The target is a winged helix-turn-helix transcriptional regulator.

Target sequence (residues written without a prefix): MKGSSVLTNKIESEIELLQRHVQMLKAIMDNEPIGIIRLSELLDHPQHKVRYSMRILEQEGLIKPSPEGAVTTDKLKAFMEQLKVILDDLEKTVKELRTQLAKSDND

Starting antibody Fv (heavy chain H:, light chain L:, each numbered sequentially): VH: EVQLVQSGAEVKKPGSSVKVSCKASGYTFTSGPMHWVRQAPGQGLEWIGEIFPELDLAWYNQKFKDRATLTVDKSTSTAYMELSSLRSEDTAVYYCARDSYDIDSGTVDTIWGQGTLVTVSS VL: DIQMTQSPSSVSASVGDRVTITCKASQGINNELAWYQQKPGKSPKLLIYAEGKRASGVPSRFSDSGSGTDFTLTISSLQPEDFATYFCQQFMLFTVTFGGGTKVEIK

Co-folded model of the target and the binder:
């Protein structure tokens, strides 16, 4: 996304980061306990990006370390419900913006 | 030809601070974390912490969290490690390092700076 | 915190000898361990990254084995350029810990 306008650059970066974290969280949910190496292989992501995502998820209390790798916490269910609500609101906003752009084109 | 070039040796008195620089070239500075590691004379390696330049977020070894500060200057592709309240046991070579991942070959390597000797003596 | 106990602290050997270096973690580290070589006055150099993956240019005489808490670096036939200090490193649990090092010296 280098070379995009300043107006859209941050939105694209934050969405991409959210996608990576959610993908990471789901992979941990499906394979826990799991470590950096296995996650990097499963998701085909560089290990430093995996390590960064795991640090953020731990800081948010969604995963914790164990002797055999990362595991999810009991906060996960509430987080996923909250995330669904946020994503529904975002979808509505995106549809409204697309409608606004289409009306401008027809005028 | 990734390179990490560190600032020169320093002699410091106890109680002072030191700031070591690490200038990166040959890659996108914000593409991954920078680690800092030290080695006292005749001793092993000790991890100080890491910083993710894109997010300006640092994590520290608990031993150093009260005295170490990791920062970056994205405009010059330079990482910094500052250590305060220096003691004689802080005498060490300080290294910056990063992982290098080759997508084509799938190989991992590490790239290290040349090291910066910090001597703390009265 | 995960401690890495490395042994022996030094070994005297001749060219052609088989050298083994062990590293023991205070808890399971999910094979997230690397091996480094360091020559006097030089920066460390990665030899083997997690699960036996050699770094670029590392000769096949270097291998590792182990799992759980016990890991071994083996130099199958020591060469003149292999006289150096060797370190293990764990990178599990969002921290990094090095072993104390093993100096391989000329007998």
């Amino acid at each position: 996304m280098k070379g995009s306008s300043v107006l859209t650059n941050k939105i694209e970066s934050e969405i991409e980061l959210l996608q990576r974290h959610v993908q990471m969280l789901k992979a941990i949910m499906d394979n826990e306990p799991i470590g950096i190496i296995r996650l990097s292989e499963l998701l085909d992501h560089p290990q430093h990006k995996v390590r960064y995502s795991m640090r953020i998820l731990e800081q948010e209390g969604l995963i914790k370390p164990s002797p055999e790798g990362a595991v999810t916490t009991d906060k996960l269910k509430a987080f996923m419900e909250q995330l669904k609500v946020i994503l529904d609101d975002l979808e509505k906003t995106v549809k409204e913006l697309r409608t606004q752009l289409a009306k401008s084109d027809n005028d | 030809e990734v390179q990490l070039v560190q600032s020169g040796a320093e002699v410091k008195k106890p109680g002072s601070s030191v700031k070591v620089s690490c200038k990166a070239s040959g890659y996108t500075f914000t593409s991954g974390p920078m680690h800092w590691v030290r080695q006292a004379p005749g001793q092993g390696l000790e991890w100080i912490g890491e910083i993710f330049p894109e997010l300006d977020l640092a994590w520290y070894n608990q031993k150093f969290k009260d005295r170490a500060t990791l920062t970056v200057d994205k405009s010059t592709s330079t990482a910094y490690m500052e250590l305060s309240s220096l003691r004689s046991e802080d005498t060490a070579v300080y290294y910056c390092a990063r992982d290098s991942y080759d997508i084509d070959s799938g190989t991992v390597d590490t790239i290290w700076g040349q090291g910066t000797l910090v001597t703390v003596s009265s | 915190d995960i401690q890495m106990t490395q042994s022996p602290s030094s070994v005297s050997a001749s060219v052609g000898d088989r050298v083994t270096i062990t590293c023991k973690a205070s808890q399971g580290i999910n094979n997230e361990l690397a091996w480094y070589q360091q020559k006097p006055g030089k920066s460390p150099k990665l030899l083997i990254y997690a699960e036996g993956k050699r770094a670029s240019g590392v000769p096949s005489r270097f291998s590792d084995s182990g799992s759980g808490t016990d890991f071994t670096l083996t130099i199958s036939s020591l060469q003149p350029e292999d006289f150096a200090t060797y370190f293990c490193q764990q990178f599990m649990l969002f921290t990094v810990t090095f072993g104390g090092g093993t100096k391989v010296e000329i007998k």

All structures and binding outcomes here are computed predictions, not measurements.

## Step 1: Light-chain loops

What would you expect L:Glu32 to Val and L:Thr95 to Glu to do to binding?

Prediction: Probably weaken it, so the starting design remains the baseline.

L:Glu32 hydrogen-bonds to the backbone of target Ile36 and Ile37, which valine's side chain cannot do. L:Thr95 only grazes Arg51 and Arg55. The variant cannot be placed reliably, leaving the cause uncertain.

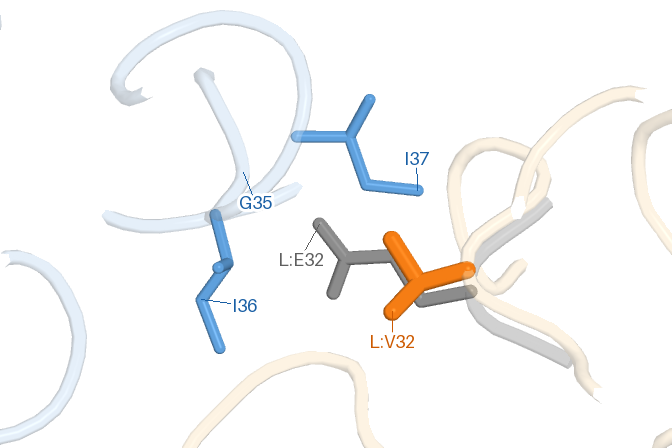
L:Glu32 to Val beside Gly35, Ile36 and Ile37, with the old side chain gray, the new orange and target residues blue. Each close-up shows one of several predicted models, with close polar atoms joined by dashes; the text counts only contacts that most of the models share.

## Step 2: Glutamates and neighbors

Would a variant with H:Glu50 to Trp, L:Asn31 to Phe, L:Glu32 to Ile and L:Phe91 to Ser bind more weakly than the baseline, or more strongly?

Prediction: More weakly, most likely.

No dependable complex emerges. Removing H:Glu50's salt bridges to Arg51 and Arg55, along with L:Glu32's hydrogen bonds, plausibly contributes.

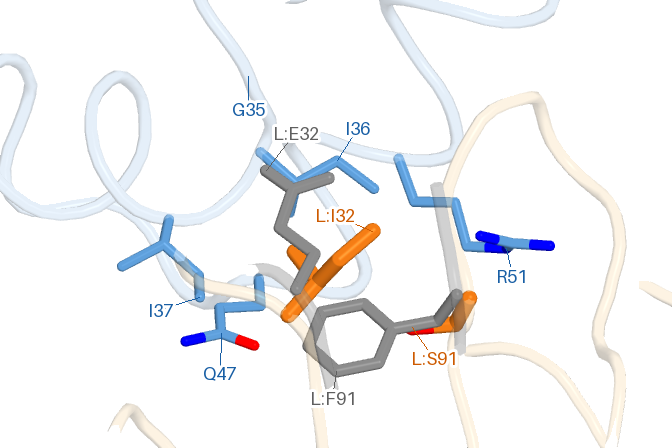
L:Phe91 to Ser and L:Glu32 to Ile, overlaid on the baseline pose near Ile36, Ile37 and Arg51.

## Step 3: CDR-H1 and CDR-H3

Would a variant with H:Pro33 to Asn and H:Val108 to Tyr bind better or worse?

Prediction: Better. It becomes the baseline.

H:Asn33 rests against His48 as proline did, while H:Tyr108 brushes Gln47 where valine had no lasting contact. Elsewhere, H:Asp99 gains a salt bridge to Arg51, which may help offset lost hydrogen bonds from L:Tyr49 and L:Phe91.

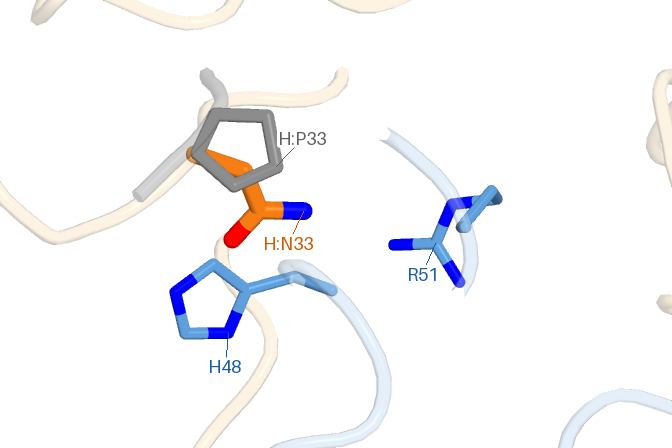
H:Pro33 to Asn near His48 and Arg51.

## Step 4: Across both chains

How does affinity compare after H:Gly32 to Glu, H:Leu55 to Phe, L:Asn30 to Arg and L:Lys53 to Tyr?

Prediction: It falls short of the baseline.

L:Asn30 hydrogen-bonds to the target loop at Pro67 and Glu68, and L:Lys53 pairs with Glu41. Tyrosine cannot keep that salt bridge, a possible cost, though the new geometry is unresolved.

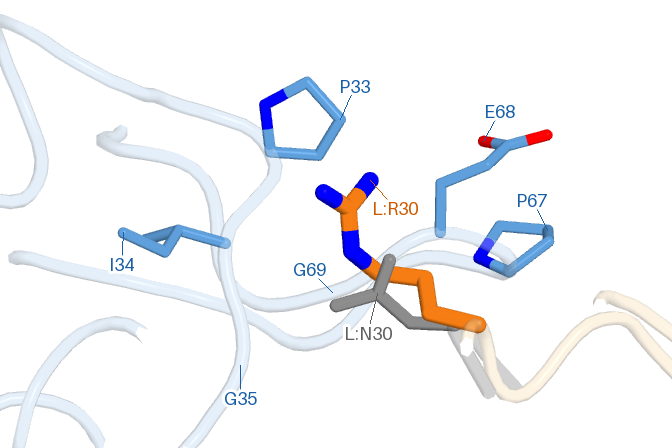
L:Asn30 to Arg near Pro67, Glu68 and Gly69.

## Step 5: Rings to leucine

Is binding lost with H:Tyr101 to Leu and L:Phe91 to Leu?

Prediction: Yes, binding declines.

The baseline's rings lie against Pro46 and Ile37, respectively. Leucine may cover these nonpolar surfaces less fully, but there is no trustworthy pose to check.

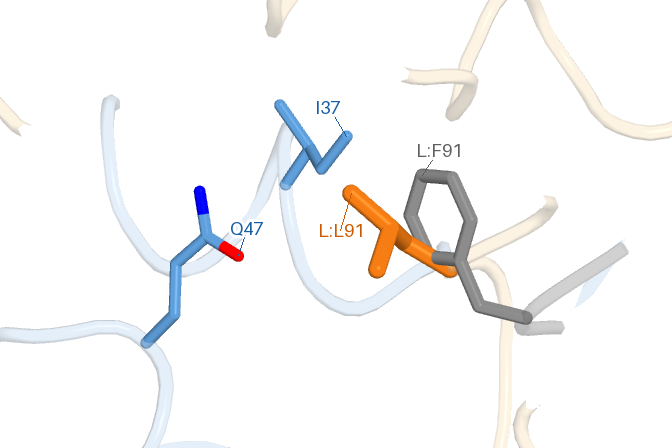
L:Phe91 to Leu beside Ile37 and Gln47.

## Step 6: Adding rings

What is the expected outcome of H:Leu57 to Tyr and L:Val96 to Phe?

Prediction: Probably improved binding. Both carry forward.

H:Leu57 only skims Ile56, whereas tyrosine lies along the target helix at Tyr52, Arg55 and Ile56 and hydrogen-bonds to Gln59. L:Phe96 reaches Arg51 from a previously idle position. The added coverage seems to outweigh H:Glu50's lost salt bridge to Arg55.

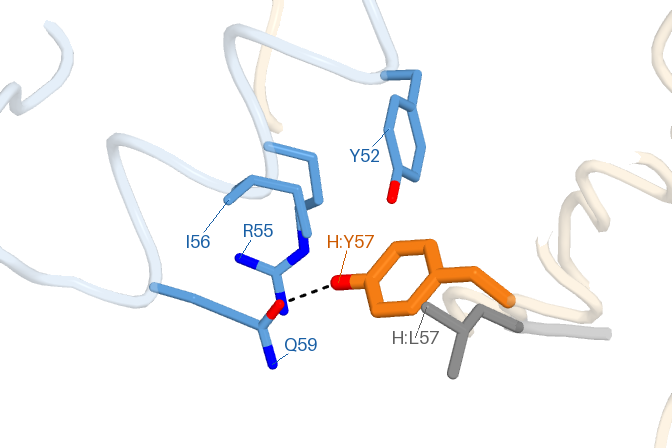
H:Leu57 to Tyr with Tyr52, Arg55, Ile56 and Gln59.

## Step 7: H:52 and L:93

What should H:Phe52 to Tyr and L:Leu93 to Val do to binding?

Prediction: Probably strengthen it. This is the new baseline.

H:Tyr52 keeps the ring contacts with target His48 and Tyr52 and adds a hydrogen bond to Arg55. L:Val93 retains Met54, trades Ala70 for Ile36 and Arg51, and bonds to Arg55 through its backbone. H:Glu50 also regains Arg55. Either replacement could be responsible.

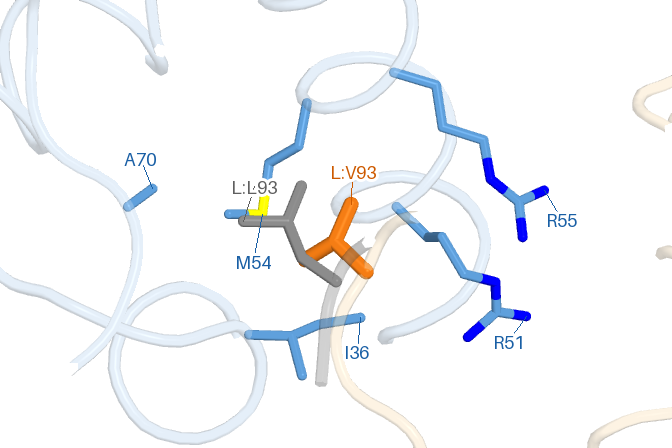
L:Leu93 to Val among Ile36, Arg51, Met54, Arg55 and Ala70.

## Step 8: H:59 and L:93

Would binding be weaker or stronger with H:Trp59 to Tyr and L:Val93 to Leu?

Prediction: Weaker, most likely.

H:Tyr59 still meets Arg55, but with a smaller ring. L:Leu93 shifts toward Pro65, Gly69 and Ala70, giving up the bond to Arg55. A looser hold on that arginine may explain the drop.

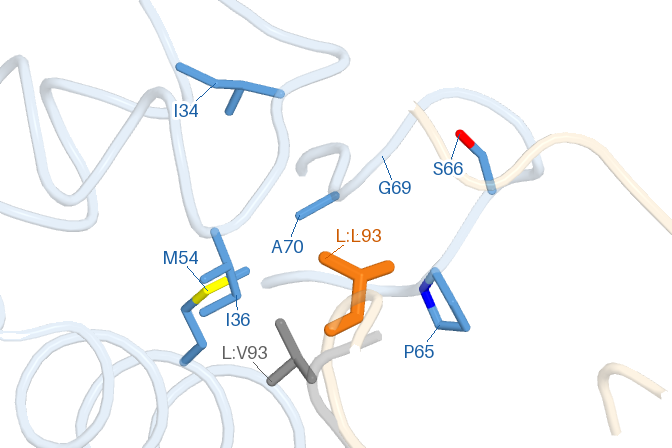
L:Val93 to Leu near Met54, Pro65, Gly69 and Ala70.

## Step 9: CDR-H2 aromatics

Would a variant with H:Tyr52 to Phe and H:Trp59 to Asn bind better or worse?

Prediction: Far worse than the baseline.

Phenylalanine loses the hydrogen bond to Arg55. Asparagine supplies another but gives up tryptophan's packing there, suggesting that a broad ring suits this arginine better than a small polar group.

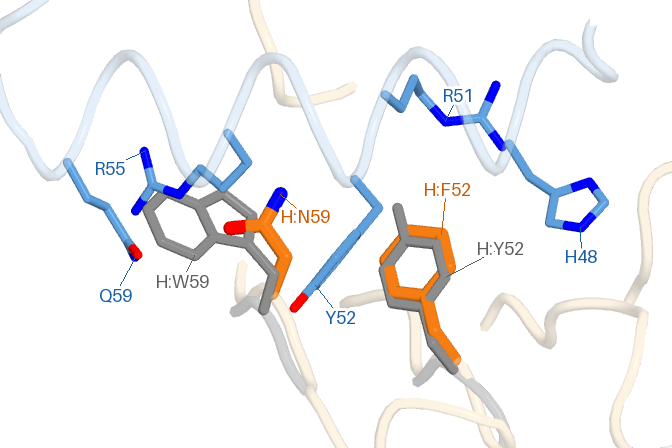
H:Tyr52 to Phe and H:Trp59 to Asn near target His48, Tyr52 and Arg55.

## Step 10: Changing charges

How does affinity compare after H:Asn33 to Asp and L:Glu32 to Lys?

Prediction: It falls far short of the baseline.

Aspartate adds charge at a position touching His48, and lysine cannot accept the hydrogen bond that glutamate takes from Ile36's backbone. Either could hurt, and the variant has no credible modelled position.

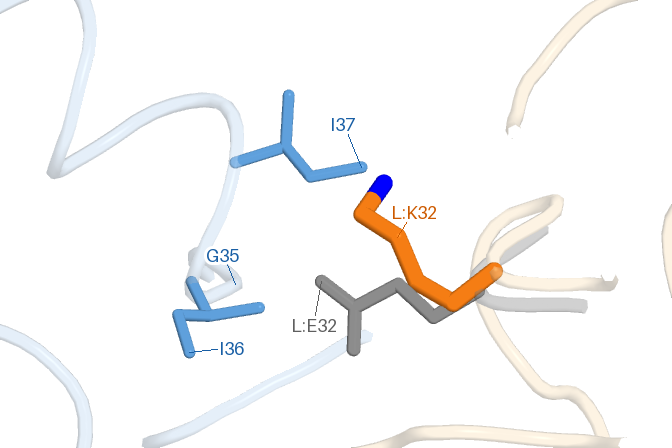
L:Glu32 to Lys beside Gly35, Ile36 and Ile37.

## Step 11: Heavy-chain tyrosines

Is binding lost with H:Tyr52 to Phe and H:Tyr101 to Asp?

Prediction: Yes, it declines.

H:Asp101 keeps contact with Pro46 and adds a hydrogen bond to Gln47's backbone. That apparently cannot make up for losses that include H:Tyr52's bond to Arg55 and L:Asn30's to Pro67.

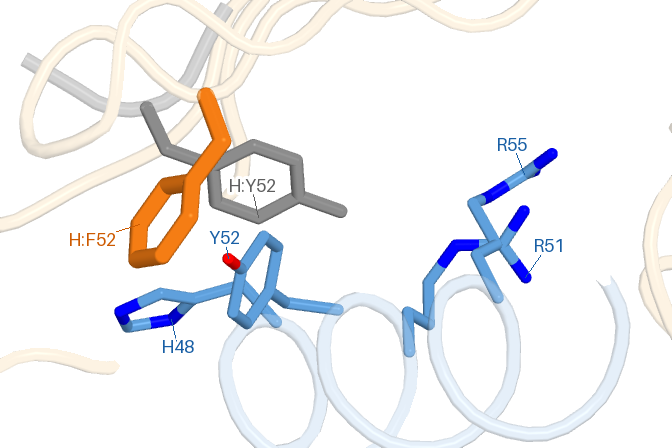
H:Tyr52 to Phe with target His48, Arg51, Tyr52 and Arg55.

## Step 12: CDR-H2 and CDR-L3

What is expected from H:Tyr52 to Phe, H:Tyr57 to Leu, L:Val93 to Leu and L:Phe96 to Tyr?

Prediction: Probably diminished binding.

L:Tyr96 adds a hydrogen bond to Arg51. However, H:Leu57 loses Gln59 and most of the helix packing, while H:Phe52 and L:Leu93 lack their predecessors' bonds to Arg55. These losses likely dominate.

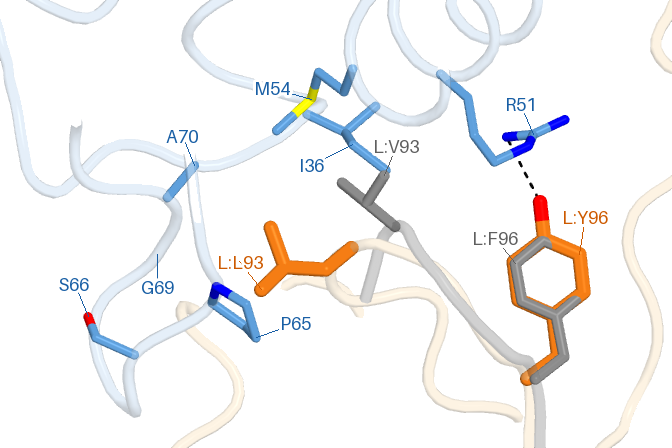
L:Val93 to Leu and L:Phe96 to Tyr near Arg51, Met54 and Pro65.

## Step 13: Loops and framework

What would H:Leu55 to Glu, L:Tyr49 to Gln, L:Phe91 to Trp and L:Val93 to Leu do to binding?

Prediction: Probably strengthen it. All join the baseline.

L:Gln49 turns a faint contact with Gln47 into a hydrogen bond, and the larger L:Trp91 reaches Gln47 while keeping Ile36 and Ile37. H:Glu55 stays against target Tyr52. L:Leu93 touches Met54 and Pro65, its backbone bonding to Arg51 instead of Arg55. Fuller engagement of Gln47 may compensate for lost polar contacts with Arg55, though no replacement is tested alone.

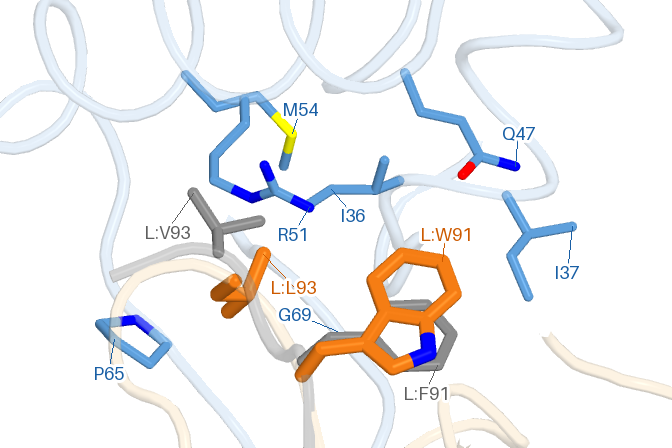
L:Val93 to Leu and L:Phe91 to Trp near Ile36, Ile37, Gln47, Arg51 and Met54.

## Step 14: H:52 and H:101

Would binding be weaker or stronger with H:Tyr52 to Gln and H:Tyr101 to Arg?

Prediction: Weaker, most likely.

Glutamine keeps target Tyr52 but loses His48, and arginine leaves Pro46 without finding a stable partner. H:Asp99's salt bridge to Arg51 also disappears. Flexible side chains may fit this patch less well than rings.

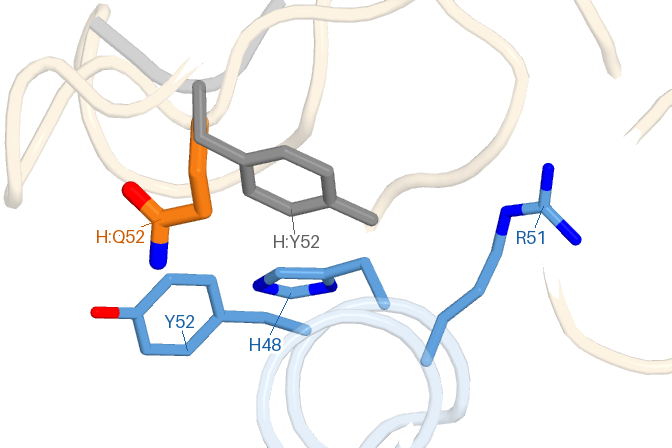
H:Tyr52 to Gln beside target His48, Arg51 and Tyr52.

## Step 15: Aromatics and an asparagine

Would a variant with H:Tyr52 to Asn, H:Trp59 to Pro, L:Asn30 to Asp and L:Phe94 to His bind the target better or worse than the baseline?

Prediction: Far worse.

The replaced rings cover target His48, Arg51, Tyr52, Met54, Arg55 and Glu58, and L:Asp30 could repel Glu68. Lost helix packing is a likely cause, although the variant's own contacts cannot be assigned.

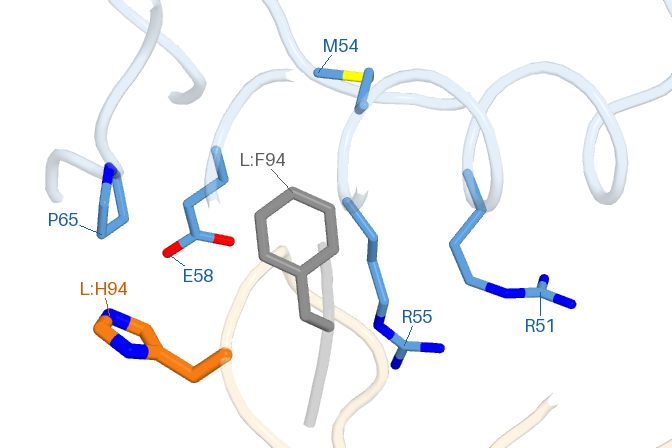
L:Phe94 to His near Met54, Arg55 and Glu58.

## What this target wants

The best design comes from step 13 and is predicted to bind far better than the start. It carries H:Asn33, H:Tyr52, H:Glu55, H:Tyr57, H:Tyr108, L:Gln49, L:Trp91 and L:Phe96.

Its sequence: VH: EVQLVQSGAEVKKPGSSVKVSCKASGYTFTSGNMHWVRQAPGQGLEWIGEIYPEEDYAWYNQKFKDRATLTVDKSTSTAYMELSSLRSEDTAVYYCARDSYDIDSGTYDTIWGQGTLVTVSS VL: DIQMTQSPSSVSASVGDRVTITCKASQGINNELAWYQQKPGKSPKLLIQAEGKRASGVPSRFSDSGSGTDFTLTISSLQPEDFATYFCQQWMLFTFTFGGGTKVEIK

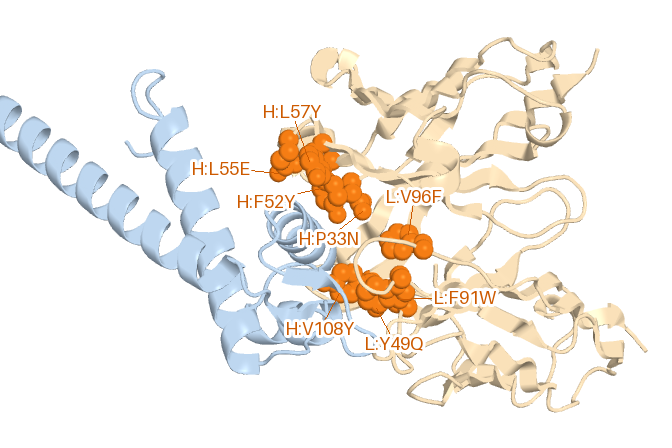
The final complex, with the target pale blue, the binder pale orange and side chains that differ from the start as orange spheres.

The predictions favor aromatic coverage of the target helix from Gln47 to Gln59: tyrosine at H:52, H:57 and H:108, tryptophan at H:59 and L:91, and phenylalanine at L:94 and L:96, with H:Tyr101 on neighboring Pro46.

They also favor matched polar partners: acidic H:50 and H:99 for Arg51, L:Gln49 for Gln47, L:Lys53 for Glu41, and L:Glu32 for the backbone of Ile36 and Ile37. L:93 accommodates leucine or valine, depending on its surroundings.

Because replacements come in groups, individual preferences remain inferences. The predictions argue most consistently against replacing L:Glu32 with a nonpolar or positive residue, shrinking H:Trp59, or giving up tyrosine at H:52 or H:101.